# Substitutions in a minibinder against NifX

The target was the nitrogen fixation protein NifX from Actinomycetes.

Target sequence: MLRVAFATSDGTVVDQHFAECDWFAVYDLDEDESVLVASRTPATAEAGDSRIDARLAILSDCAILHVASIGGPAAARVVNARIHPIKVPSGTPIEDLIGRLRVVLAGTPPPWLRKAIRQSVAAPAQPAGPETVVTGGTR

Starting binder: HEEEELSEEERERLMRRLIRRIRRLLRAYRIAKRNGRNPMVYLERAMDVYFELQDRFNDPDITDEIMDEILEVV

In silico complex, binder last:
Amino acid sequence: MLRVAFATSDGTVVDQHFAECDWFAVYDLDEDESVLVASRTPATAEAGDSRIDARLAILSDCAILHVASIGGPAAARVVNARIHPIKVPSGTPIEDLIGRLRVVLAGTPPPWLRKAIRQSVAAPAQPAGPETVVTGGTR
Amino acid sequence: HEEEELSEEERERLMRRLIRRIRRLLRAYRIAKRNGRNPMVYLERAMDVYFELQDRFNDPDITDEIMDEILEVV
């Protein structure tokens, strides 16, 4: 399954700026199903770079990130972490985005998505060492 | 009104210019990385142009292709 994050204020639409978002809805999905697996909150941070770090820390296992807006500096760090940032119009329903992804997965996904799927199936493993401590996260 | 006056030719030329700009920035990224310098400013600028390309043209075939190039470079 593919792990996908959505920057949201209410769990139903993508409406948040990446660096200002306090909640990310995280789903596991494939062409047949989608499952909400977590709602994640980043550690509190005051400065711009540490705000980006805090958000990357809780998204490190995601392949795709949906946001309403993101600047080039943050997007560069997201891409460098092997996460594909997708900017969508504010208010776009999460269900619509999931539906679009599942259509792509059932058809001919682009090369970057095919690579992300292979990495999730072959070794979706957490790092071999201890996982980053995340409050309210996965067990 | 002014955006409605852009010809199909002018729109396509703008699109190609944005794509070339991204590709030049990715080359600069690779050169900086090879030389042991911090390449991130070039990737930051490439992402700004990438989103401008998406906003102006909204063509997934093109933006997926460019994202593949970006992800191969980083």
């Amino acid at each position: 399954m593919l792990r996908v994050a959505f920057a949201t204020s209410d769990g139903t639409v993508v409406d948040q700026h990446f660096a200002e978002c306090d909640w990310f809805a995280v789903y596991d999905l494939d062409e047949d199903e989608s499952v909400l697996v977590a709602s994640r909150t980043p550690a509190t941070a005051e400065a711009g770079d540490s705000r980006i770090d805090a958000r990357l820390a809780i998204l490190s296992d995601c392949a795709i990130l949906h946001v309403a807006s993101i600047g080039g500096p943050a997007a560069a760090r997201v891409v460098n972490a092997r996460i594909h940032p997708i900017k969508v119009p504010s208010g776009t329903p999460i269900e619509d985005l999931i539906g679009r992804l599942r259509v792509v997965l059932a058809g001919t996904p682009p090369p970057w998505l095919r690579k992300a799927i292979r990495q999730s199936v072959a070794a979706p493993a957490q790092p071999a060492g201890p996982e980053t401590v995340v409050t309210g996260g996965t067990r | 009104h002014e955006e409605e006056e852009l010809s199909e030719e002018e729109r396509e030329r703008l699109m190609r210019r944005l794509i070339r700009r991204i590709r030049r920035l990715l080359r600069a990224y690779r050169i900086a990385k090879r030389n042991g310098r911090n390449p991130m400013v070039y990737l930051e600028r490439a992402m700004d142009v990438y989103f401008e390309l998406q906003d102006r043209f909204n063509d997934p075939d093109i933006t997926d292709e460019i994202m593949d190039e970006i992800l191969e470079v980083v």

Every structure here is a computed model of the complex, and every outcome a prediction drawn from it rather than a measurement.

## Variant 1: Gln54→Asp and Glu72→Gly

Binder Gln54, on helix 2, hydrogen-bonded to the backbone of target Lys87, while Glu72, on helix 3, formed a salt bridge with target Lys115. With both replaced, the variant scored about level with the parent sequence, which was retained.

Neither new residue held a steady contact. Binder Asp68 took over the bridge to Lys115, which may have cushioned the loss.

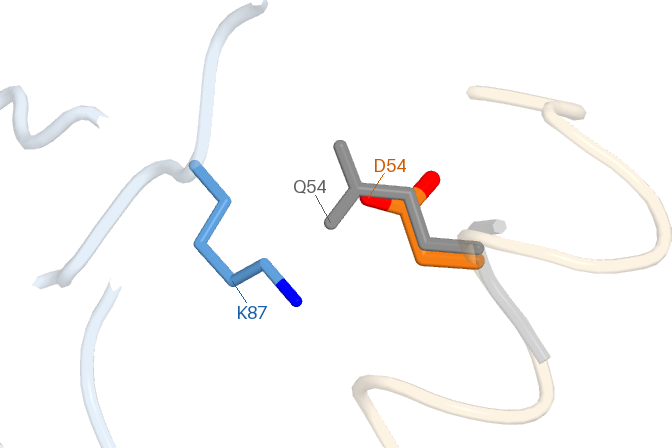
Gln54→Asp beside target Lys87, with the old side chain gray, the new one orange and the target blue. The close-ups each come from a single predicted structure, whose polar contacts are dashed; only those that persist from model to model count as bonds in the text.

## Variant 2: Asn38→Pro and Phe51→Val

Asn38 lay in a binder loop without a steady partner, whereas Phe51, on helix 2, rested against target Ile70, Ala75, Pro85 and Lys87. This pair came out far behind in the prediction.

Val51 only grazed target Ile70 and Lys87, and binder Gln54 lost its hydrogen bond. Removing the ring probably left the patch underfilled, though Pro38, also out of contact, could have strained the loop.

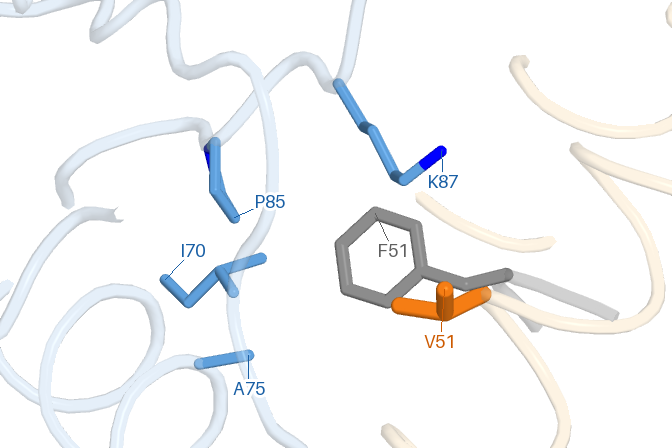
Phe51→Val with target Ile70, Ala75, Pro85 and Lys87.

## Variant 3: Met40→Ile and Asp48→Tyr

On binder helix 2, Met40 touched target Ala76 and Arg77, and Asp48 hydrogen-bonded to the backbone of target Gly72. Together the substitutions were predicted to be harmful.

Ile40 reached only Ala76, and Tyr48 found no lasting partner. A new hydrogen bond from binder Tyr29 to target Asn80 apparently did not cover the losses.

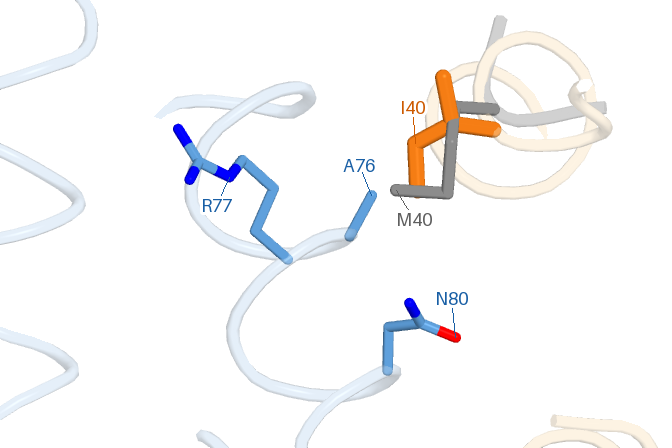
Met40→Ile near target Ala76, Arg77 and Asn80.

## Variant 4: Tyr50→Asn and Asp55→Glu

Further along helix 2, Tyr50 brushed target His84 and Asp55 formed a salt bridge with target Lys87. The variant scored below the parent sequence.

Both contacts disappeared, as did the hydrogen bond from binder Gln54. Glutamate preserves the charge, so its extra length may have misplaced the carboxylate, but losing the tyrosine could also have mattered.

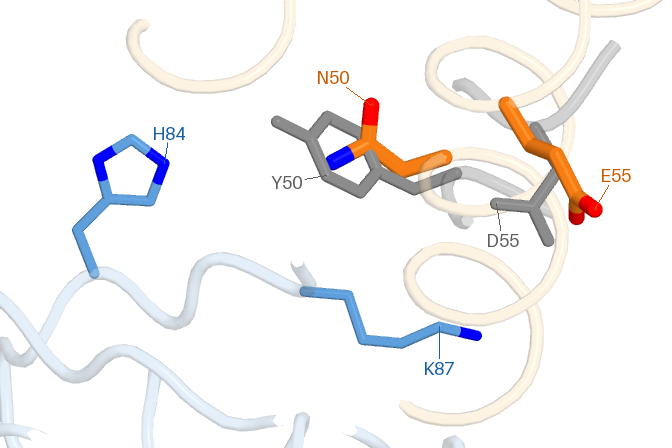
Asp55→Glu and Tyr50→Asn with target His84 and Lys87.

## Variant 5: Leu43→Gln and Ile70→Leu

Binder Leu43, on helix 2, sat against target Ala76, and binder Ile70, on helix 3, lightly touched target Val79. Changing both was expected to hurt badly.

Gln43 still met Ala76 and added a hydrogen bond to target Asn80, while Leu70 stayed marginal. Burying an amide in a nonpolar spot may have cost more than that bond returned.

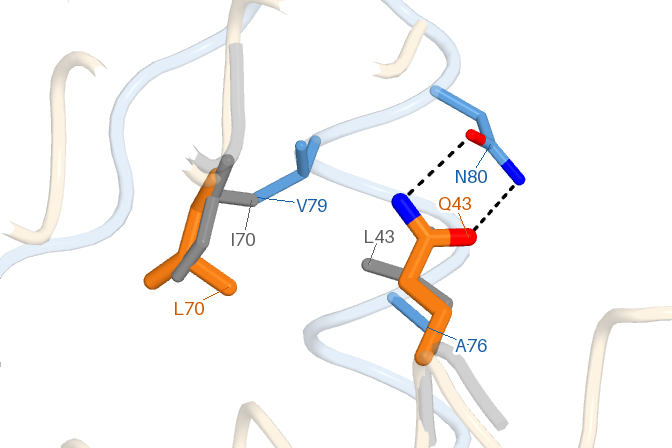
Leu43→Gln and Ile70→Leu with target Ala76, Val79 and Asn80.

## Variant 6: Glu44→Lys and Tyr50→Glu

Glu44, on binder helix 2, lay across target Gly72, Pro73 and Ala76, while Tyr50 skimmed target His84. The prediction put this variant far behind.

Lys44 lost Gly72, and Glu50 had no steady contact. Gly72 and Pro73 appear to begin a target helix, where the helix dipole would favor an acid over a base, although the charge reversal was not tested alone.

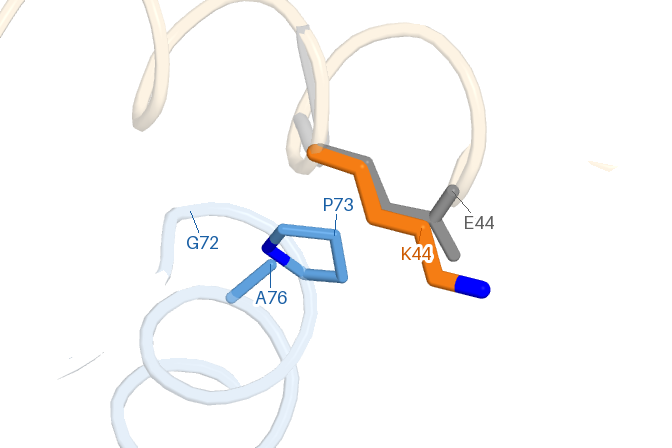
Glu44→Lys at target Gly72, Pro73 and Ala76, with the old binder laid onto the new pose.

## Variant 7: Met40→Gln and Leu71→Phe

Binder Met40 contacted target Ala76 and Arg77. Leu71, on helix 3, leaned on target Trp112 and made a backbone hydrogen bond to target Arg82. The variant scored above the parent sequence and replaced it.

Gln40 traded its predecessor's contacts for a hydrogen bond to target Asn80. Phe71 kept the backbone bond and spread over target Val79, Arg82 and His84. The broader ring and the new polar pairing are both plausible contributors.

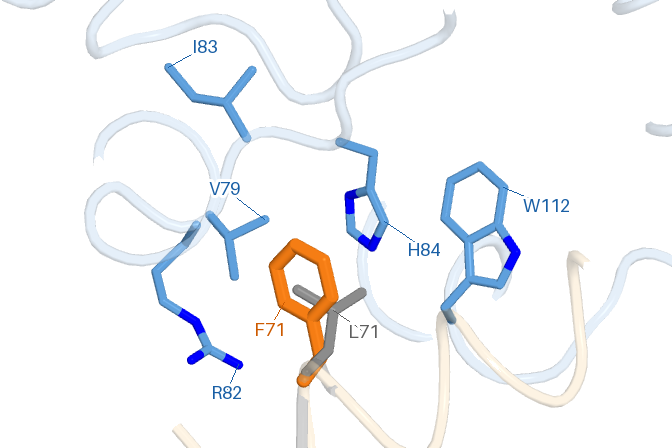
Leu71→Phe among target Val79, Arg82, Ile83, His84 and Trp112.

## Variant 8: Gln54→Trp and Asp55→Trp

Binder Gln54 and Asp55 held target Lys87 by its backbone and its charge, respectively. Two tryptophans here scored far below the new parent sequence.

Trp54 reached target Ile86, and Trp55 reached target Val88 and Pro89. These nonpolar contacts seemingly could not replace the polar hold on Lys87, and binder Glu72 also lost its bridge to target Lys115.

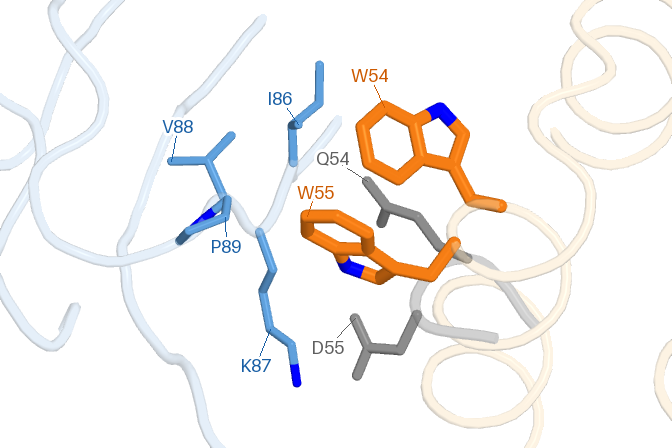
Asp55→Trp and Gln54→Trp along target Ile86, Lys87, Val88 and Pro89.

## Variant 9: Glu44→Gln and Asp55→Leu

Two binder acids were replaced: Glu44, against target Gly72, Pro73 and Ala76, and Asp55, paired with target Lys87. The result came out behind in the prediction.

Gln44 retained the same neighbors, but Leu55 engaged nothing steadily. The missing Lys87 bridge is the likeliest cause, though the one from binder Glu72 to target Lys115 went too.

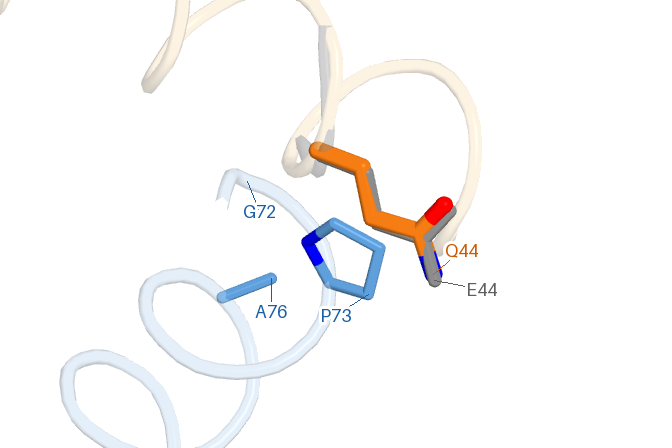
Glu44→Gln against target Gly72, Pro73 and Ala76.

## Variant 10: Met47→Trp and Phe51→Val

Binder Met47 touched target Ala75 and Val79. One helical turn away, Phe51 covered target Ile70, Ala75, Pro85 and Lys87. The combination was predicted to be helpful and became the parent sequence.

Trp47 hydrogen-bonded to the backbone of target Ile70 and nestled against that residue, Gly72, Ala75 and Pro85. Val51 touched just Lys87. The indole thus occupied much of the phenylalanine's former patch, perhaps explaining why valine was tolerated here. Variant 2, however, also carried Pro38 and lacked Gln40 and Phe71.

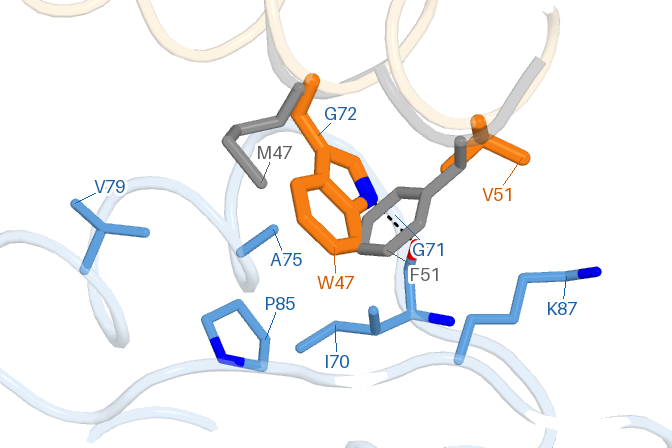
Met47→Trp and Phe51→Val with target Ile70, Gly72, Ala75, Val79, Pro85 and Lys87.

## Variant 11: Asp64→Ser and Asp68→Lys

On binder helix 3, Asp64 contacted target Pro110 and hydrogen-bonded to target Trp112, while Asp68 touched Trp112 and bridged to target Lys115. Replacing them was expected to hurt.

Neither new residue stayed in contact, and binder Menu67 lost Trp112. Serine was probably too short, and lysine would tend to repel Lys115.

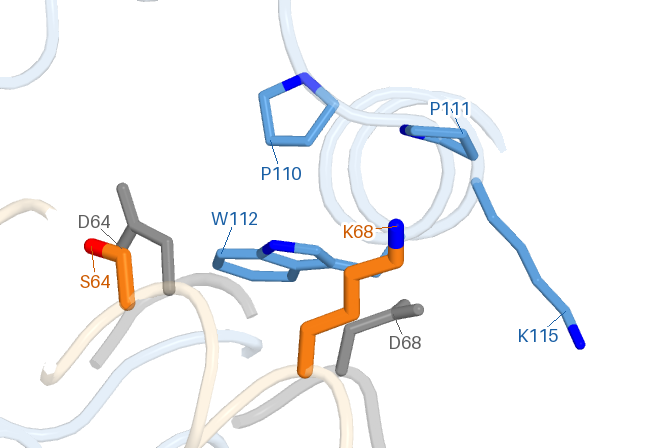
Asp64→Ser and Asp68→Lys near target Pro110, Pro111, Trp112 and Lys115.

## Variant 12: Trp47→Met and Asp68→Glu

Binder Trp47 filled the patch around target Ile70, and Asp68 engaged target Trp112 and Lys115. This variant scored below the parent sequence.

Met47 touched target Gly72, Ala75, Ala76 and Val79 but made no backbone hydrogen bond. Glu68 kept only glancing contacts, without the salt bridge. Either loss could account for the drop.

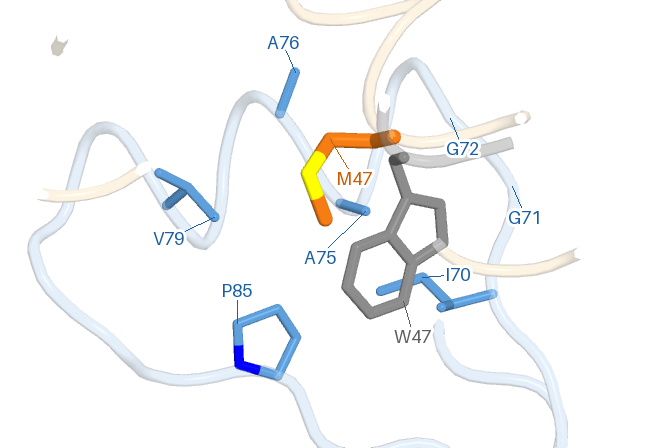
Trp47→Met with target Ile70, Gly72, Ala75, Ala76, Val79 and Pro85.

## Variant 13: Asp55→Thr and Asp68→Glu

Binder Asp55 and Asp68 formed salt bridges with target Lys87 and Lys115, respectively. The two substitutions were predicted to be harmful.

This time Glu68 kept its bridge and hydrogen-bonded to the backbone of target Trp112, whereas Thr55 lost Lys87. That points toward position 55, without clearing the longer acid at 68.

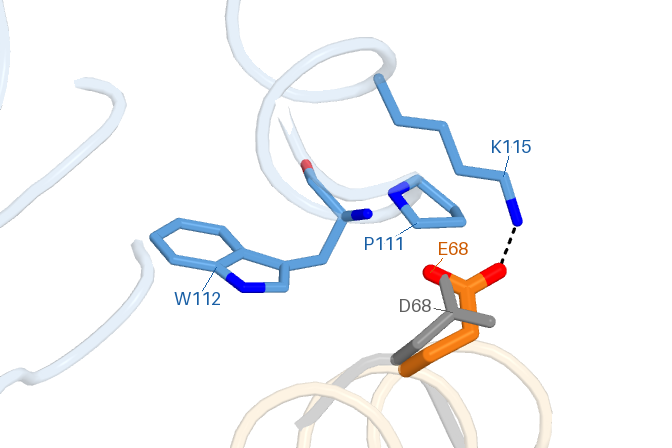
Asp68→Glu beside target Pro111, Trp112 and Lys115.

## Variant 14: Trp47→Met and Met67→Ile

Binder Trp47 bonded to the backbone of target Ile70, and Met67, on helix 3, lay against target His84 and Trp112. The pair was predicted to be harmless but brought no gain, so the parent sequence stayed.

Ile67 kept both partners. Met47 lost the hydrogen bond but, unlike in variant 12, reached target Pro85, and binder Tyr50 gained a hydrogen bond to His84. These contacts may have compensated, suggesting that tryptophan was not indispensable.

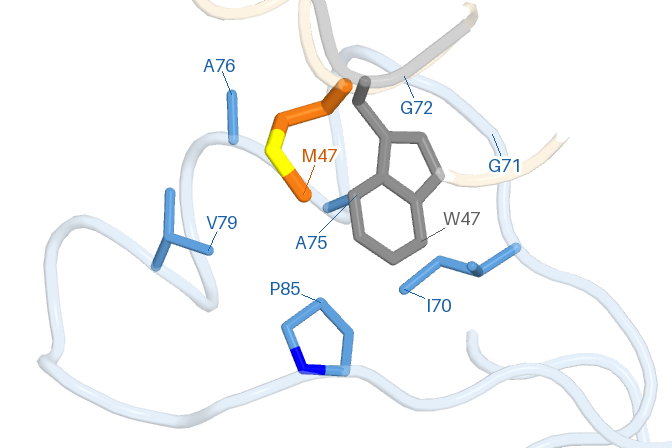
Trp47→Met amid target Ile70, Gly72, Ala75, Ala76, Val79 and Pro85.

## Variant 15: Asp64→Asn and Met67→Ile

Binder Asp64 met target Pro110 and Trp112, while Met67 spanned target His84 and Trp112. The variant came out far behind in the prediction.

Asn64 preserved its contacts, including the hydrogen bond, but Ile67 lost His84 and binder Ile70 slipped off target Val79. Such modest changes do not explain so large a drop, though the missing charge may have contributed.

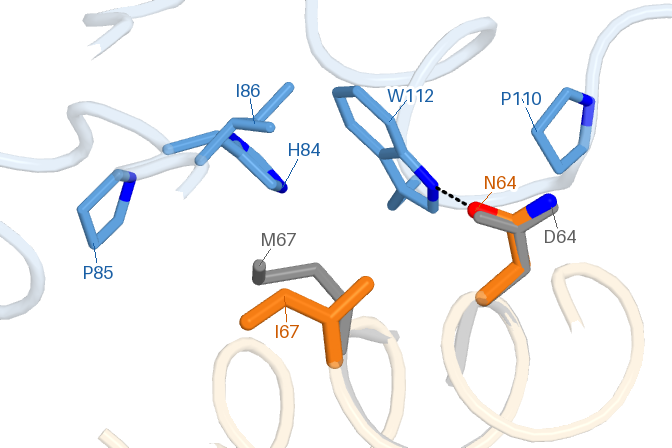
Asp64→Asn and Met67→Ile with target His84, Pro85, Ile86, Pro110 and Trp112.

## Variant 16: Met67→Ile and Asp68→Glu

Binder Met67 and Asp68 both touched target Trp112, with the former also meeting target His84 and the latter target Lys115. Substituting both scored far below the parent sequence.

Ile67 held its contacts, but Glu68 touched only target Pro111, and binder Asp64 lost target Pro110. Since Ile67 was tolerated in variant 14, the longer acid or the combination seems the likelier cause.

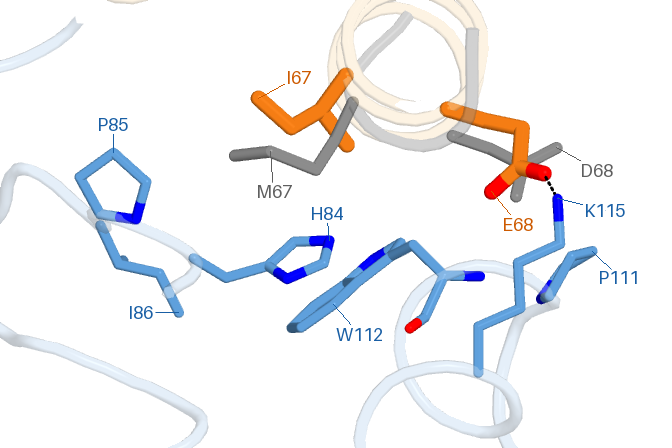
Asp68→Glu and Met67→Ile with target His84, Pro111, Trp112 and Lys115.

## The final design: Met40→Gln, Met47→Trp, Phe51→Val and Leu71→Phe

Variant 10, which inherited the substitutions of variant 7, was the best overall. It scored far above the starting binder, and its interface was modeled with confidence.

Final sequence: HEEEELSEEERERLMRRLIRRIRRLLRAYRIAKRNGRNPQVYLERAWDVYVELQDRFNDPDITDEIMDEIFEVV

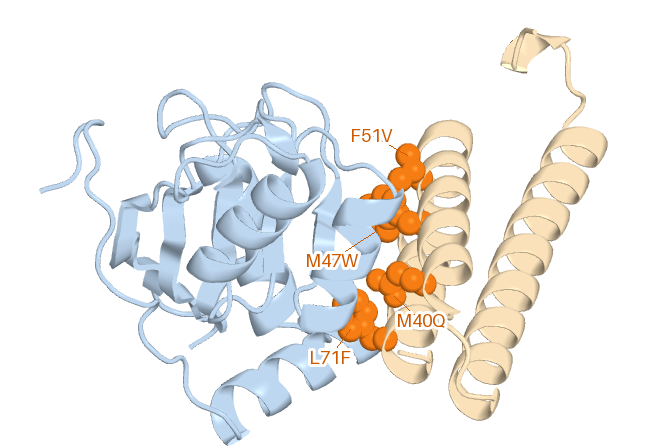
The final complex, with the target pale blue, the binder pale orange and the substituted side chains as orange spheres.

## What this target wants from a binder

The predictions favored a nonpolar center: binder Trp47 over target Ile70, Gly72, Ala75 and Pro85, with a small Val51 alongside, and Phe71 over target Val79 and Arg82 through Pro85. Binder Leu43 and Met67 extended this surface to target Ala76 and Trp112.

Around it, they favored Gln40 facing target Asn80, Glu44 beside target Gly72, and short acids at 55, 64 and 68 for target Lys87, Trp112 and Lys115. Binder Gln54 and Glu72 looked more dispensable.

Designs fell behind whenever any of those aspartates was replaced, even conservatively. The predictions also argued against a polar residue at 43, a positive charge at 44 and paired tryptophans at 54 and 55. Because substitutions always came in pairs, each preference at a single position remains an inference.